Nanobody changes against a DUF3572 family protein from Ancylobacter

The target is a DUF3572 family protein, possibly one domain of it: MLDPRPINRDRAEWIAIAVLGSIAKDPSRLERFLTVTGIAPRAVRVLADDERFLAGVVDYVAEDPALVAIILSELSLHPADLSMAQYALRKPKREEPSSNVVRLPIPPRRVK
The binder is a nanobody, and this is its starting sequence: EVQLVESGGGLVQAGGSLRLSCVASGIDVKDSFLAWYRQPPGNERDWVATIYRGYIMYADSVKGRFTVSRDNAKNTLYLQMNSLEPEDTATYYCWDLFDLIWGQGTLVTVSS

Here is the predicted structure of the unmutated complex.
């Protein structure tokens, strides 16, 4: 029976980080991942905070059924957890809600 | 130079406890993706626990018996092992994902 959990972006990121750890623990598994993605090993430190990278990690695993089976077993996750993480990390960040309340906009330039 | 050094292994009777230490240099444990693994004699290396930022995960086989913690002032990762069983006999390694570095390992032998 599937557990109908709500979409939770924090849990999705948590799952992706755990999945990355599962890939990285095995040198052969990690080498293949880095080769396929073209990522330098030391860049992983910076990329681990990037949601697009984390989404890519989940997608990488999801495309290999044998790897899915291994990682779900290692992390005690349900297949639905991986599917939820994949979906949640591909969604745009939460949109600003419409409101009658006057709001002061944040400057669109990201550096103050 | 990143370096991880495990210690605290030894011979213990079943039901006993041990605390393993992993002293890090060249990184800050509070900012690192760290894990404990173990390699039973004649077997492959098994994941035990992971700590990164505010989350910690454990393998099912050790949940409730093992606890991971950090002492940032000593730059040290710990593995507190309670209710030890003969099946816990292994060489225990700490591992740093961001630098792809393993420690040299510390042997834990649990006698019946």
């Amino acid at each position: 029976m599937l557990d109908p959990r709500p979409i939770n972006r924090d849990r999705a990121e948590w799952i992706a980080i755990a999945v990355l750890g599962s890939i990285a623990k095995d040198p052969s598994r990690l080498e293949r991942f880095l080769t396929v993605t073209g990522i330098a090993p030391r860049a992983v430190r910076v990329l681990a905070d990037d949601e697009r990278f984390l989404a890519g990690v989940v997608d990488y695993v999801a495309e290999d059924p044998a790897l899915v089976a291994i990682i779900l077993s290692e992390l005690s996750l349900h297949p639905a957890d991986l599917s939820m993480a994949q979906y949640a990390l591909r969604k745009p960040k939460r949109e600003e809600p419409s409101s009658n309340v006057v709001r002061l906009p944040i400057p669109p330039r990201r550096v103050k | 130079e990143v370096q991880l050094v495990e210690s605290g292994g030894g011979l213990v009777q079943a039901g006993g406890s041990l605390r393993l230490s992993c002293v890090a240099s060249g990184i800050d444990v509070k900012d690192s993706f760290l894990a404990w693994y173990r390699q039973p004699p004649g077997n492959e290396r098994d994941w035990v626990a992971t700590i990164y930022r505010g989350y910690i995960m454990y393998a099912d086989s050790v949940k409730g018996r093992f606890t991971v913690s950090r002492d940032n002032a000593k730059n040290t990762l710990y593995l507190q092992m309670n209710s030890l069983e003969p099946e816990d006999t292994a060489t225990y390694y700490c591992w740093d994902l961001f630098d792809l570095i393993w420690g040299q390992g510390t042997l834990v032998t649990v006698s019946s």

Residues are numbered sequentially along each chain. Everything here, structures and outcomes alike, is computed rather than measured: binding is predicted from how a model rates each interface.

The site lies largely on target helices. Trp14, Ile17, Ala18, Leu20, Gly21 and Ala24 offer a mostly greasy surface, with Leu30, Pro41 and Val44 nearby. Charge comes from Lys25, Arg42, Arg45 and Asp49. In the starting model, the binder's CDR1 places Phe33 against Ile17 and Gly21. Its CDR2 brings Tyr52, Arg53, Tyr55 and Met57, and its CDR3 brings Trp95 through Leu100. That design is our first baseline.

1. The first variant changes three neighbours in CDR3: Leu97Asp/Phe98Tyr/Asp99Ile. Predicted binding is much weaker, so the baseline stays. In the baseline, Leu97 sits among target Leu20, Ala24 and Val44, Phe98 lies against Val44, Arg45 and Ala48, and Asp99 forms a salt bridge with Arg42. The model finds no reliable placement for the variant, so its new contacts can't be read. One likely problem is charge: an acid replaces a greasy residue at 97, while the acid that pairs with Arg42 disappears. The three changes can't be separated.

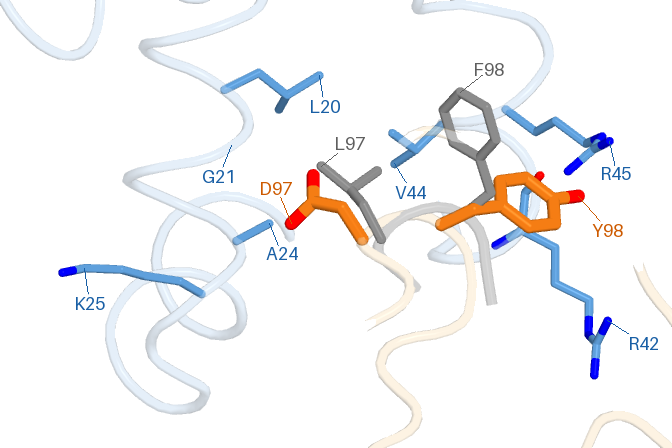
Close-up of Leu97Asp and Phe98Tyr near target Leu20, Ala24, Val44 and Arg45, with the old side chains gray, the new ones orange and the target's residues blue; the variant is laid onto the earlier design's pose. Here and below, any dashes link polar atoms that lie close in one sampled model; a bond that most other predictions lack is treated as absent in the text.

2. Next comes a single change in CDR1, Ser32Thr. Predicted binding is about the same, and the baseline stays. Ser32 only grazes target Arg45, and Thr32 makes no lasting contact with the target. Both side chains are small and carry a hydroxyl, so a minor effect at the rim of the interface seems reasonable.

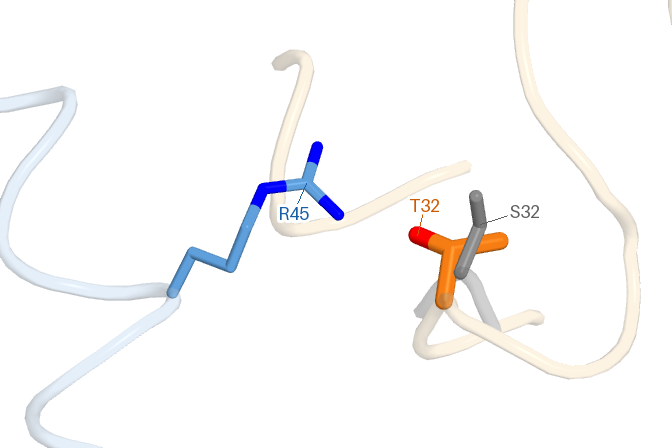
Close-up of Ser32Thr, with target Arg45.

3. Now a single change in CDR2, Arg53Glu. Predicted binding is much weaker; the baseline holds. Arg53 forms a salt bridge with target Asp49. Glu53 would bring a negative charge to a negative partner, and repulsion is the likely reason the model no longer settles on a trustworthy pose. With only one residue altered, the loss belongs to this change.

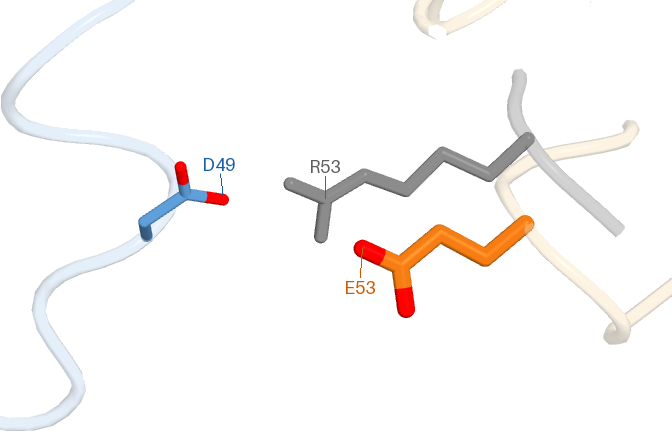
Close-up of Arg53Glu, with target Asp49.

4. This variant spans two loops: Arg53Tyr/Tyr55Glu in CDR2 and Leu97Val in CDR3. Again predicted binding is much weaker, and we keep the baseline. Arg53 gives up its salt bridge with Asp49. Tyr55, which rests on target Trp14 and Ile17, becomes an acid, and Leu97 becomes a shorter greasy residue. No dependable pose emerges. Losing the positive charge opposite Asp49 may contribute, but the variant can't tell us how much each change costs.

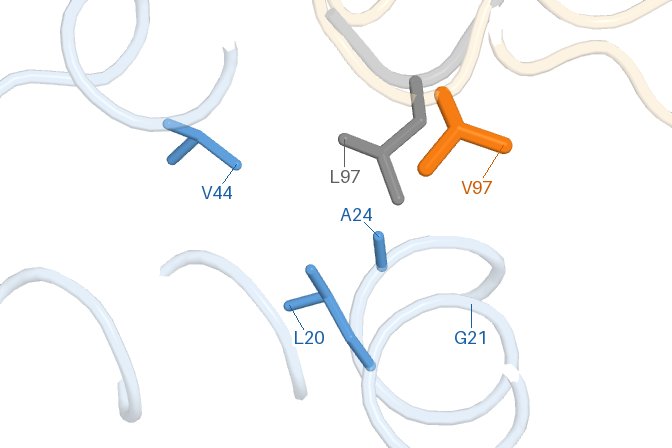
Close-up of Leu97Val near target Leu20, Ala24 and Val44, with the variant laid onto the earlier design's pose.

5. Tyr52Arg in CDR2 joins Phe98Asp/Leu100Met in CDR3. Predicted binding is much weaker, so nothing carries forward. Tyr52 contacts target Ile17 and hydrogen-bonds to Asp49; Phe98 covers Val44, Arg45 and Ala48; Leu100 meets Leu30 and Pro41. The replacements' contacts are unresolved, because the predicted placement is unreliable. Swapping the aromatic Phe98 for a small acid probably sacrifices greasy contact, though the other two changes may share the blame.

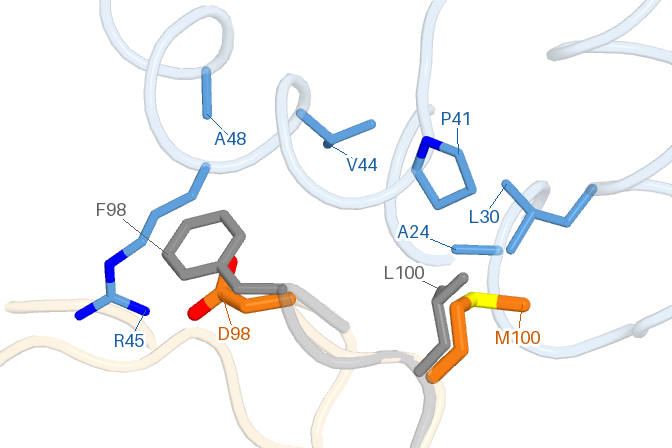
Close-up of Phe98Asp and Leu100Met near target Leu30, Pro41, Val44 and Ala48, with the variant laid onto the earlier design's pose.

6. Consider Tyr55Phe/Leu97Phe/Phe98Pro. Predicted binding is much weaker, and the baseline remains. Tyr55 to Phe keeps the ring and drops only a hydroxyl. In CDR3, Leu97 gains bulk where it meets Leu20, Ala24 and Val44, while Phe98 loses its aromatic ring beside Val44, Arg45 and Ala48. Proline also restricts the backbone, which may disturb the loop. The model offers no firm pose to test that idea, and the changes arrive together.

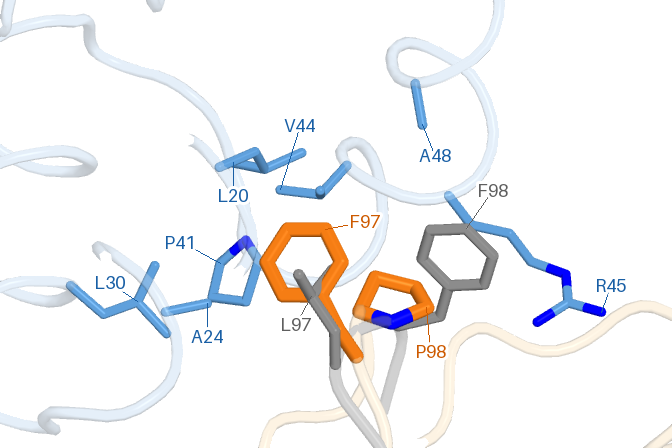
Close-up of Leu97Phe and Phe98Pro near target Leu20, Ala24, Val44 and Ala48, with the variant laid onto the earlier design's pose.

7. Two CDR1 changes and one in CDR2 come next: Asp28Thr/Phe33Trp/Tyr52Phe. Predicted binding is much stronger, and this variant becomes the baseline. Trp33 keeps Ile17 and Gly21 and adds Leu20 and Val44. Phe52 keeps Ile17, trades the hydrogen bond to Asp49 for contact with Ala48, and leaves Arg53 still paired with Asp49. The binder also shifts: Arg53's side chain now hydrogen-bonds to the backbone of Arg45, and Trp95 and Leu97 reach Leu30, while Phe98 leaves Ala48. The larger aromatic surface at 33 plausibly helps. Residue 28 has no lasting target contact before or after, so the contacts give it no clear role, and the gain belongs to the set.

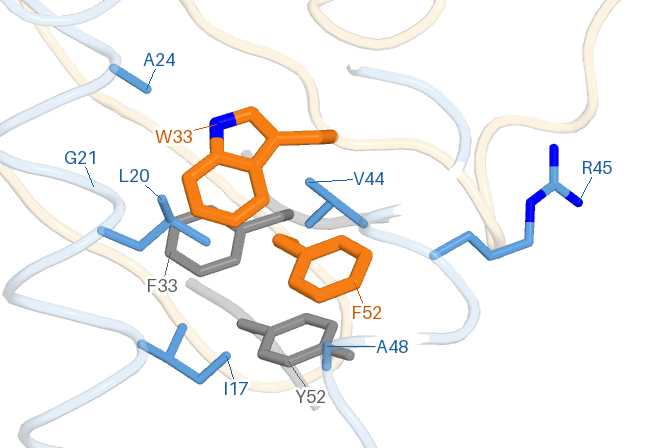
Close-up of Phe33Trp and Tyr52Phe near target Ile17, Leu20, Val44 and Ala48.

8. From this new baseline, we take Arg53Leu/Tyr55Phe/Phe98Tyr. Predicted binding is much weaker, and the baseline stays. Arg53 now has two roles, the salt bridge with Asp49 and the hydrogen bond to Arg45's backbone. Leu53 has neither the charge nor the polar group to replace them, a likely part of the loss. Tyr55 and Phe98 change only by a hydroxyl each, but without a settled pose their effects remain unknown.

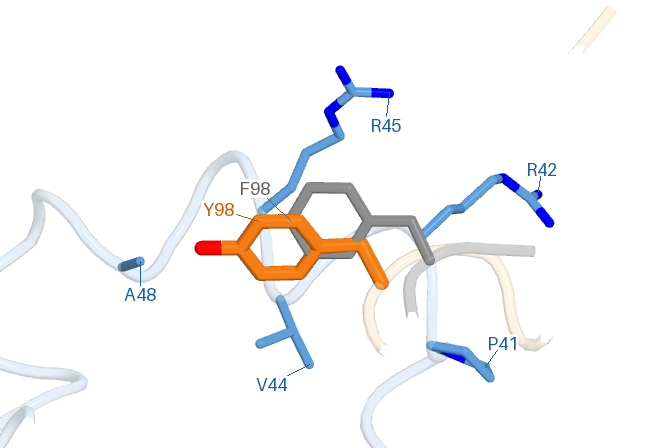
Close-up of Phe98Tyr, with target Arg42, Val44 and Arg45.

9. Three CDR2 positions change at once: Phe52Leu/Arg53His/Met57Glu. Predicted binding is much weaker, and the baseline is unchanged. Phe52 lies on Ile17 and Ala48, Arg53 holds Asp49 and Arg45's backbone, and Met57 touches Ala18. The variant's placement is too uncertain to reveal new contacts. Putting an acid at 57, beside a small greasy alanine, is one plausible cost, but the loss could come from any of the three.

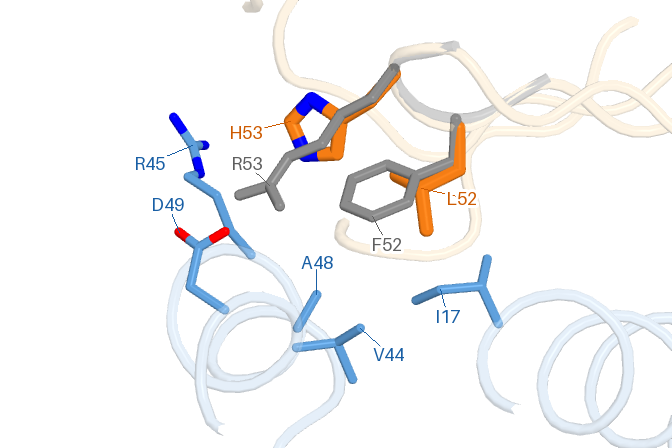
Close-up of Phe52Leu and Arg53His near target Ile17, Arg45, Ala48 and Asp49, with the variant laid onto the earlier design's pose.

10. Here is a single CDR2 change, Tyr55Arg. Predicted binding is much weaker, so we return to the baseline. Tyr55 meets both Trp14 and Ile17; Arg55 keeps Trp14 alone. The pose moves too. Leu97 picks up Leu20 and Ala24, but the side chains of Tyr37 and Arg53 lose their hydrogen bonds to the backbones of Lys25 and Arg45. A charged chain is probably a poor substitute for an aromatic ring against Ile17.

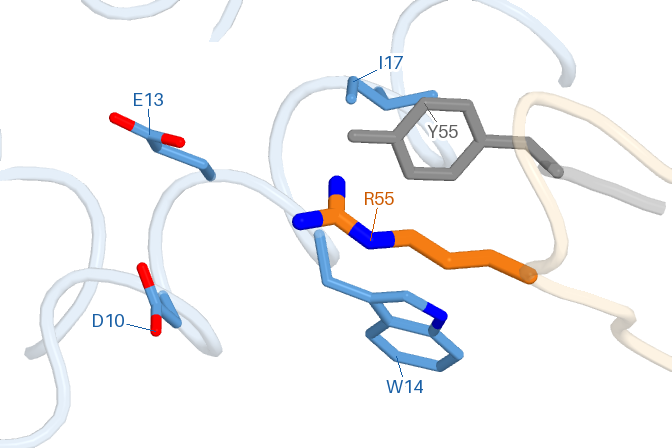
Close-up of Tyr55Arg, with target Trp14 and Ile17.

11. Now Phe52Tyr/Tyr55Phe in CDR2, with Leu97Ala in CDR3. Predicted binding is much weaker; the baseline survives. Phe52 contacts Ile17 and Ala48, Tyr55 contacts Trp14 and Ile17, and Leu97 contacts Leu30. The first two changes merely move a hydroxyl between neighbouring rings, whereas Ala97 removes much of a greasy side chain. That lost bulk may matter, but the model gives no secure pose and the changes aren't isolated.

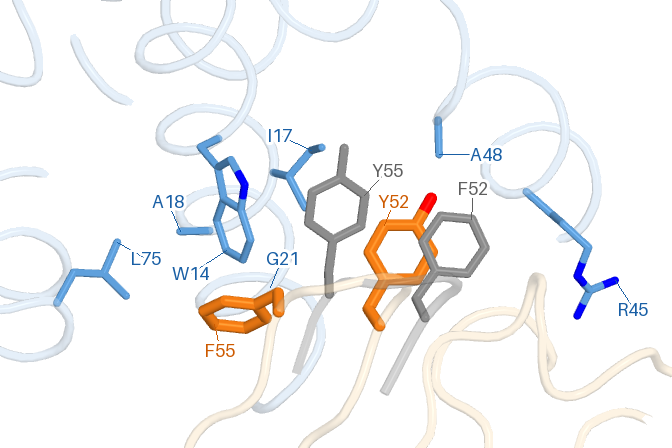
Close-up of Phe52Tyr and Tyr55Phe near target Trp14, Ile17 and Ala48.

12. Asp31Gly in CDR1 is combined with Arg53Tyr in CDR2 and Asp99Val in CDR3. Predicted binding is much weaker, and the baseline stays. Asp31 makes only marginal contact with Arg45. The other two positions carry salt bridges: Arg53 with Asp49, and Asp99 with Arg42. Neither Tyr53 nor Val99 can supply the missing charge, which probably hurts, although no reliable pose shows what replaces those pairs.

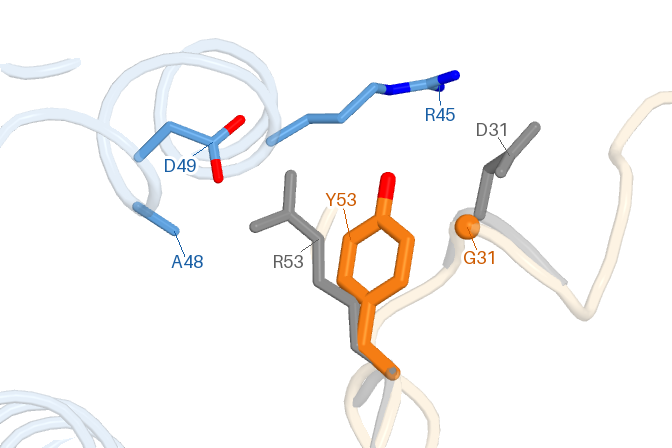
Close-up of Asp31Gly and Arg53Tyr near target Arg45 and Asp49, with the variant laid onto the earlier design's pose.

13. One CDR1 residue goes back to its starting identity: Trp33Phe. Predicted binding is much weaker, so Trp33 remains in the baseline. Trp33 touches Ile17, Leu20, Gly21 and Val44; Phe33 retains only Ile17. The pose shifts, Phe52 loses Ala48, and Tyr37 loses its hydrogen bond to Lys25's backbone. The smaller ring likely covers too little of this greasy patch. Because this change stands alone, it shows that the baseline's predicted strength depends on Trp33.

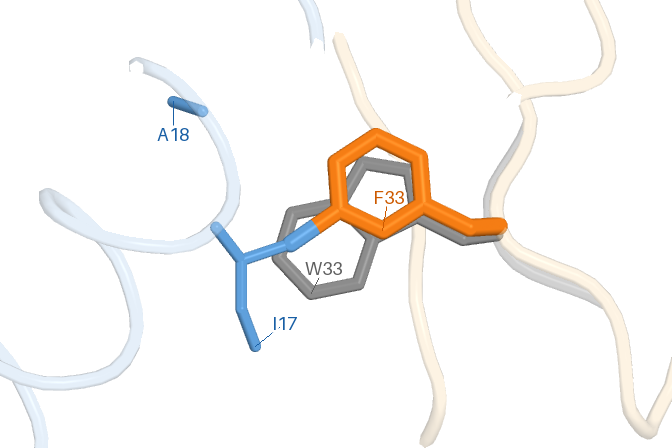
Close-up of Trp33Phe, with target Ile17 and Ala18 and the old binder laid onto the new pose.

14. At the far end of CDR3, we change Leu100His alone. Predicted binding is much weaker, and the baseline stands. Leu100 rests on Pro41. Histidine is more polar, so it probably suits that greasy contact less well. The model reaches no convincing pose for the variant.

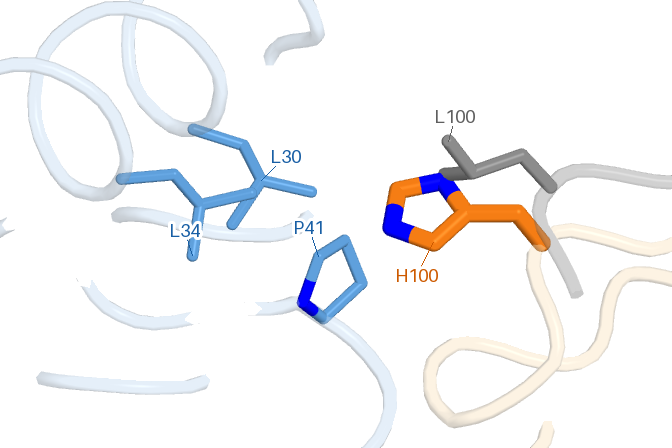
Close-up of Leu100His, with target Leu30 and Pro41.

15. The same position now receives an acid, Leu100Glu. Predicted binding is much weaker, and Leu100 stays. Glu100 still touches Pro41, while Trp95 loses Leu30. Keeping a contact is evidently not enough; placing a charge against a greasy surface is a likely cost.

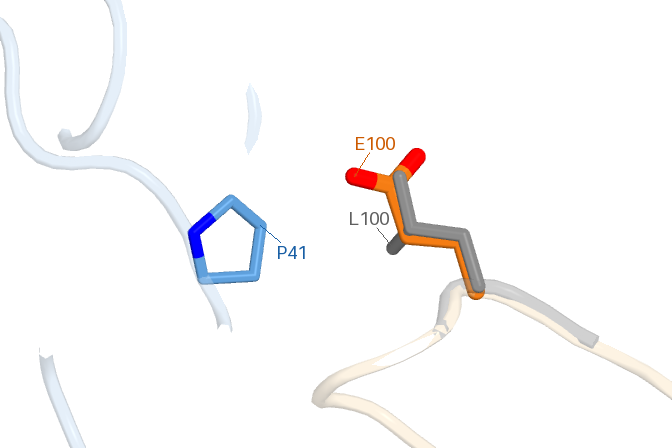
Close-up of Leu100Glu, with target Pro41.

16. Back in CDR2, a single change: Met57Phe. Predicted binding is stronger, and this variant becomes the baseline. Met57 touches only Ala18, whereas Phe57 also reaches Trp14 and Ile17. The other listed contacts hold. An aromatic ring probably fits this greasy, partly aromatic patch better than methionine's flexible chain.

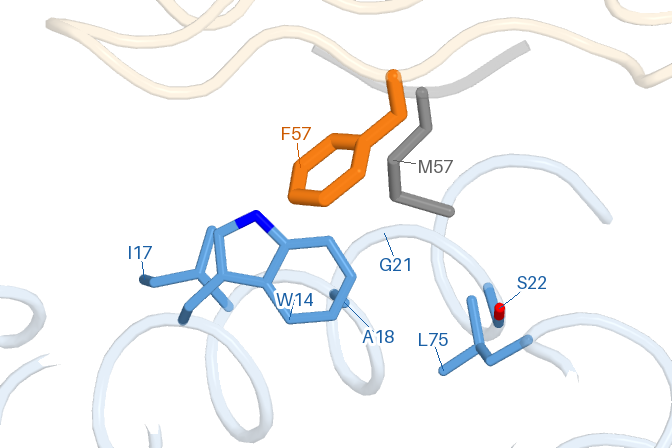
Close-up of Met57Phe, with target Trp14, Ile17 and Ala18.

17. From there, we take Trp33Tyr/Phe52Tyr/Phe57Leu. Predicted binding is much weaker, and the baseline is kept. Tyr33 gains a hydrogen bond to Ile17's backbone but loses Leu20. Tyr52 regains one to Asp49 but loses Ala48. Leu57 keeps Trp14 and gives up Ile17 and Ala18. The pose shifts, and the side chains of Tyr37 and Arg53 lose their backbone hydrogen bonds. The new polar contacts apparently don't repay the lost greasy ones, though the three changes can't be ranked.

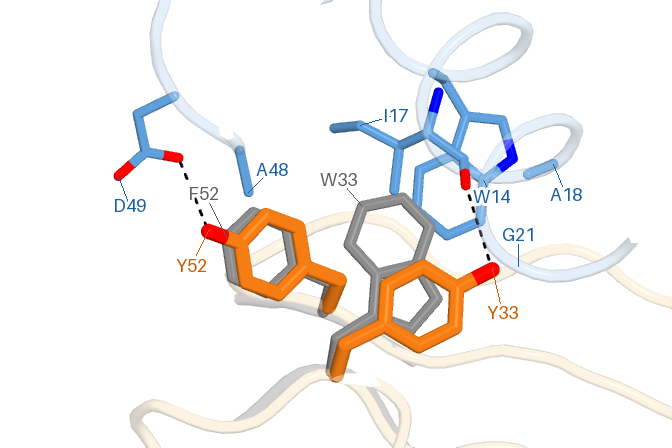
Close-up of Trp33Tyr and Phe52Tyr near target Ile17, Ala48 and Asp49, with the old binder laid onto the new pose.

The overall best is the variant from paragraph 16, carrying Asp28Thr, Phe33Trp, Tyr52Phe and Met57Phe. Its predicted binding is much stronger than the starting design's: EVQLVESGGGLVQAGGSLRLSCVASGITVKDSWLAWYRQPPGNERDWVATIFRGYIFYADSVKGRFTVSRDNAKNTLYLQMNSLEPEDTATYYCWDLFDLIWGQGTLVTVSS

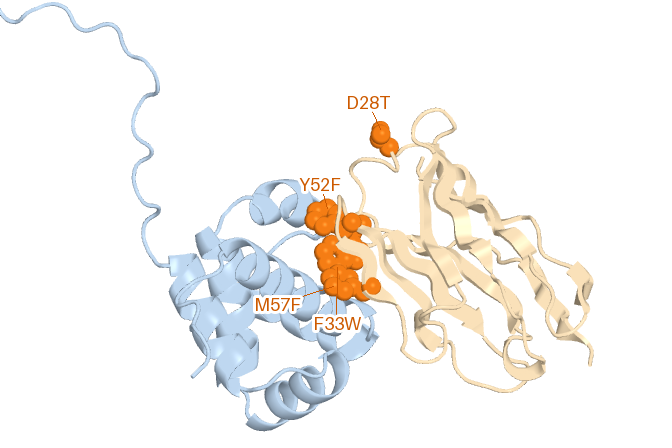
The whole final complex, with the target pale blue, the binder pale orange and the side chains that differ from the start shown as orange spheres.

So what does this target want from a binder? The predictions favor broad aromatic cover over the helical patch around Ile17. Trp33 has the clearest support, and Phe57 improves on methionine. Phe52 belongs to a successful set, but its own share is unproven. Keep an aromatic at 55: arginine fails there alone, while phenylalanine appears only in mixed variants and remains unresolved.

Opposite Asp49, the predictions favor arginine at 53 and speak clearly against glutamate. Asp99 is a sensible match for Arg42, though its losses always come with other changes. Near Pro41, keep Leu100 and avoid histidine or glutamate. Leu97 and Phe98 look worth preserving, with the same caution about combined changes. Above all, avoid charge on the greasy patches, and don't assume that a new hydrogen bond will pay for lost greasy contact.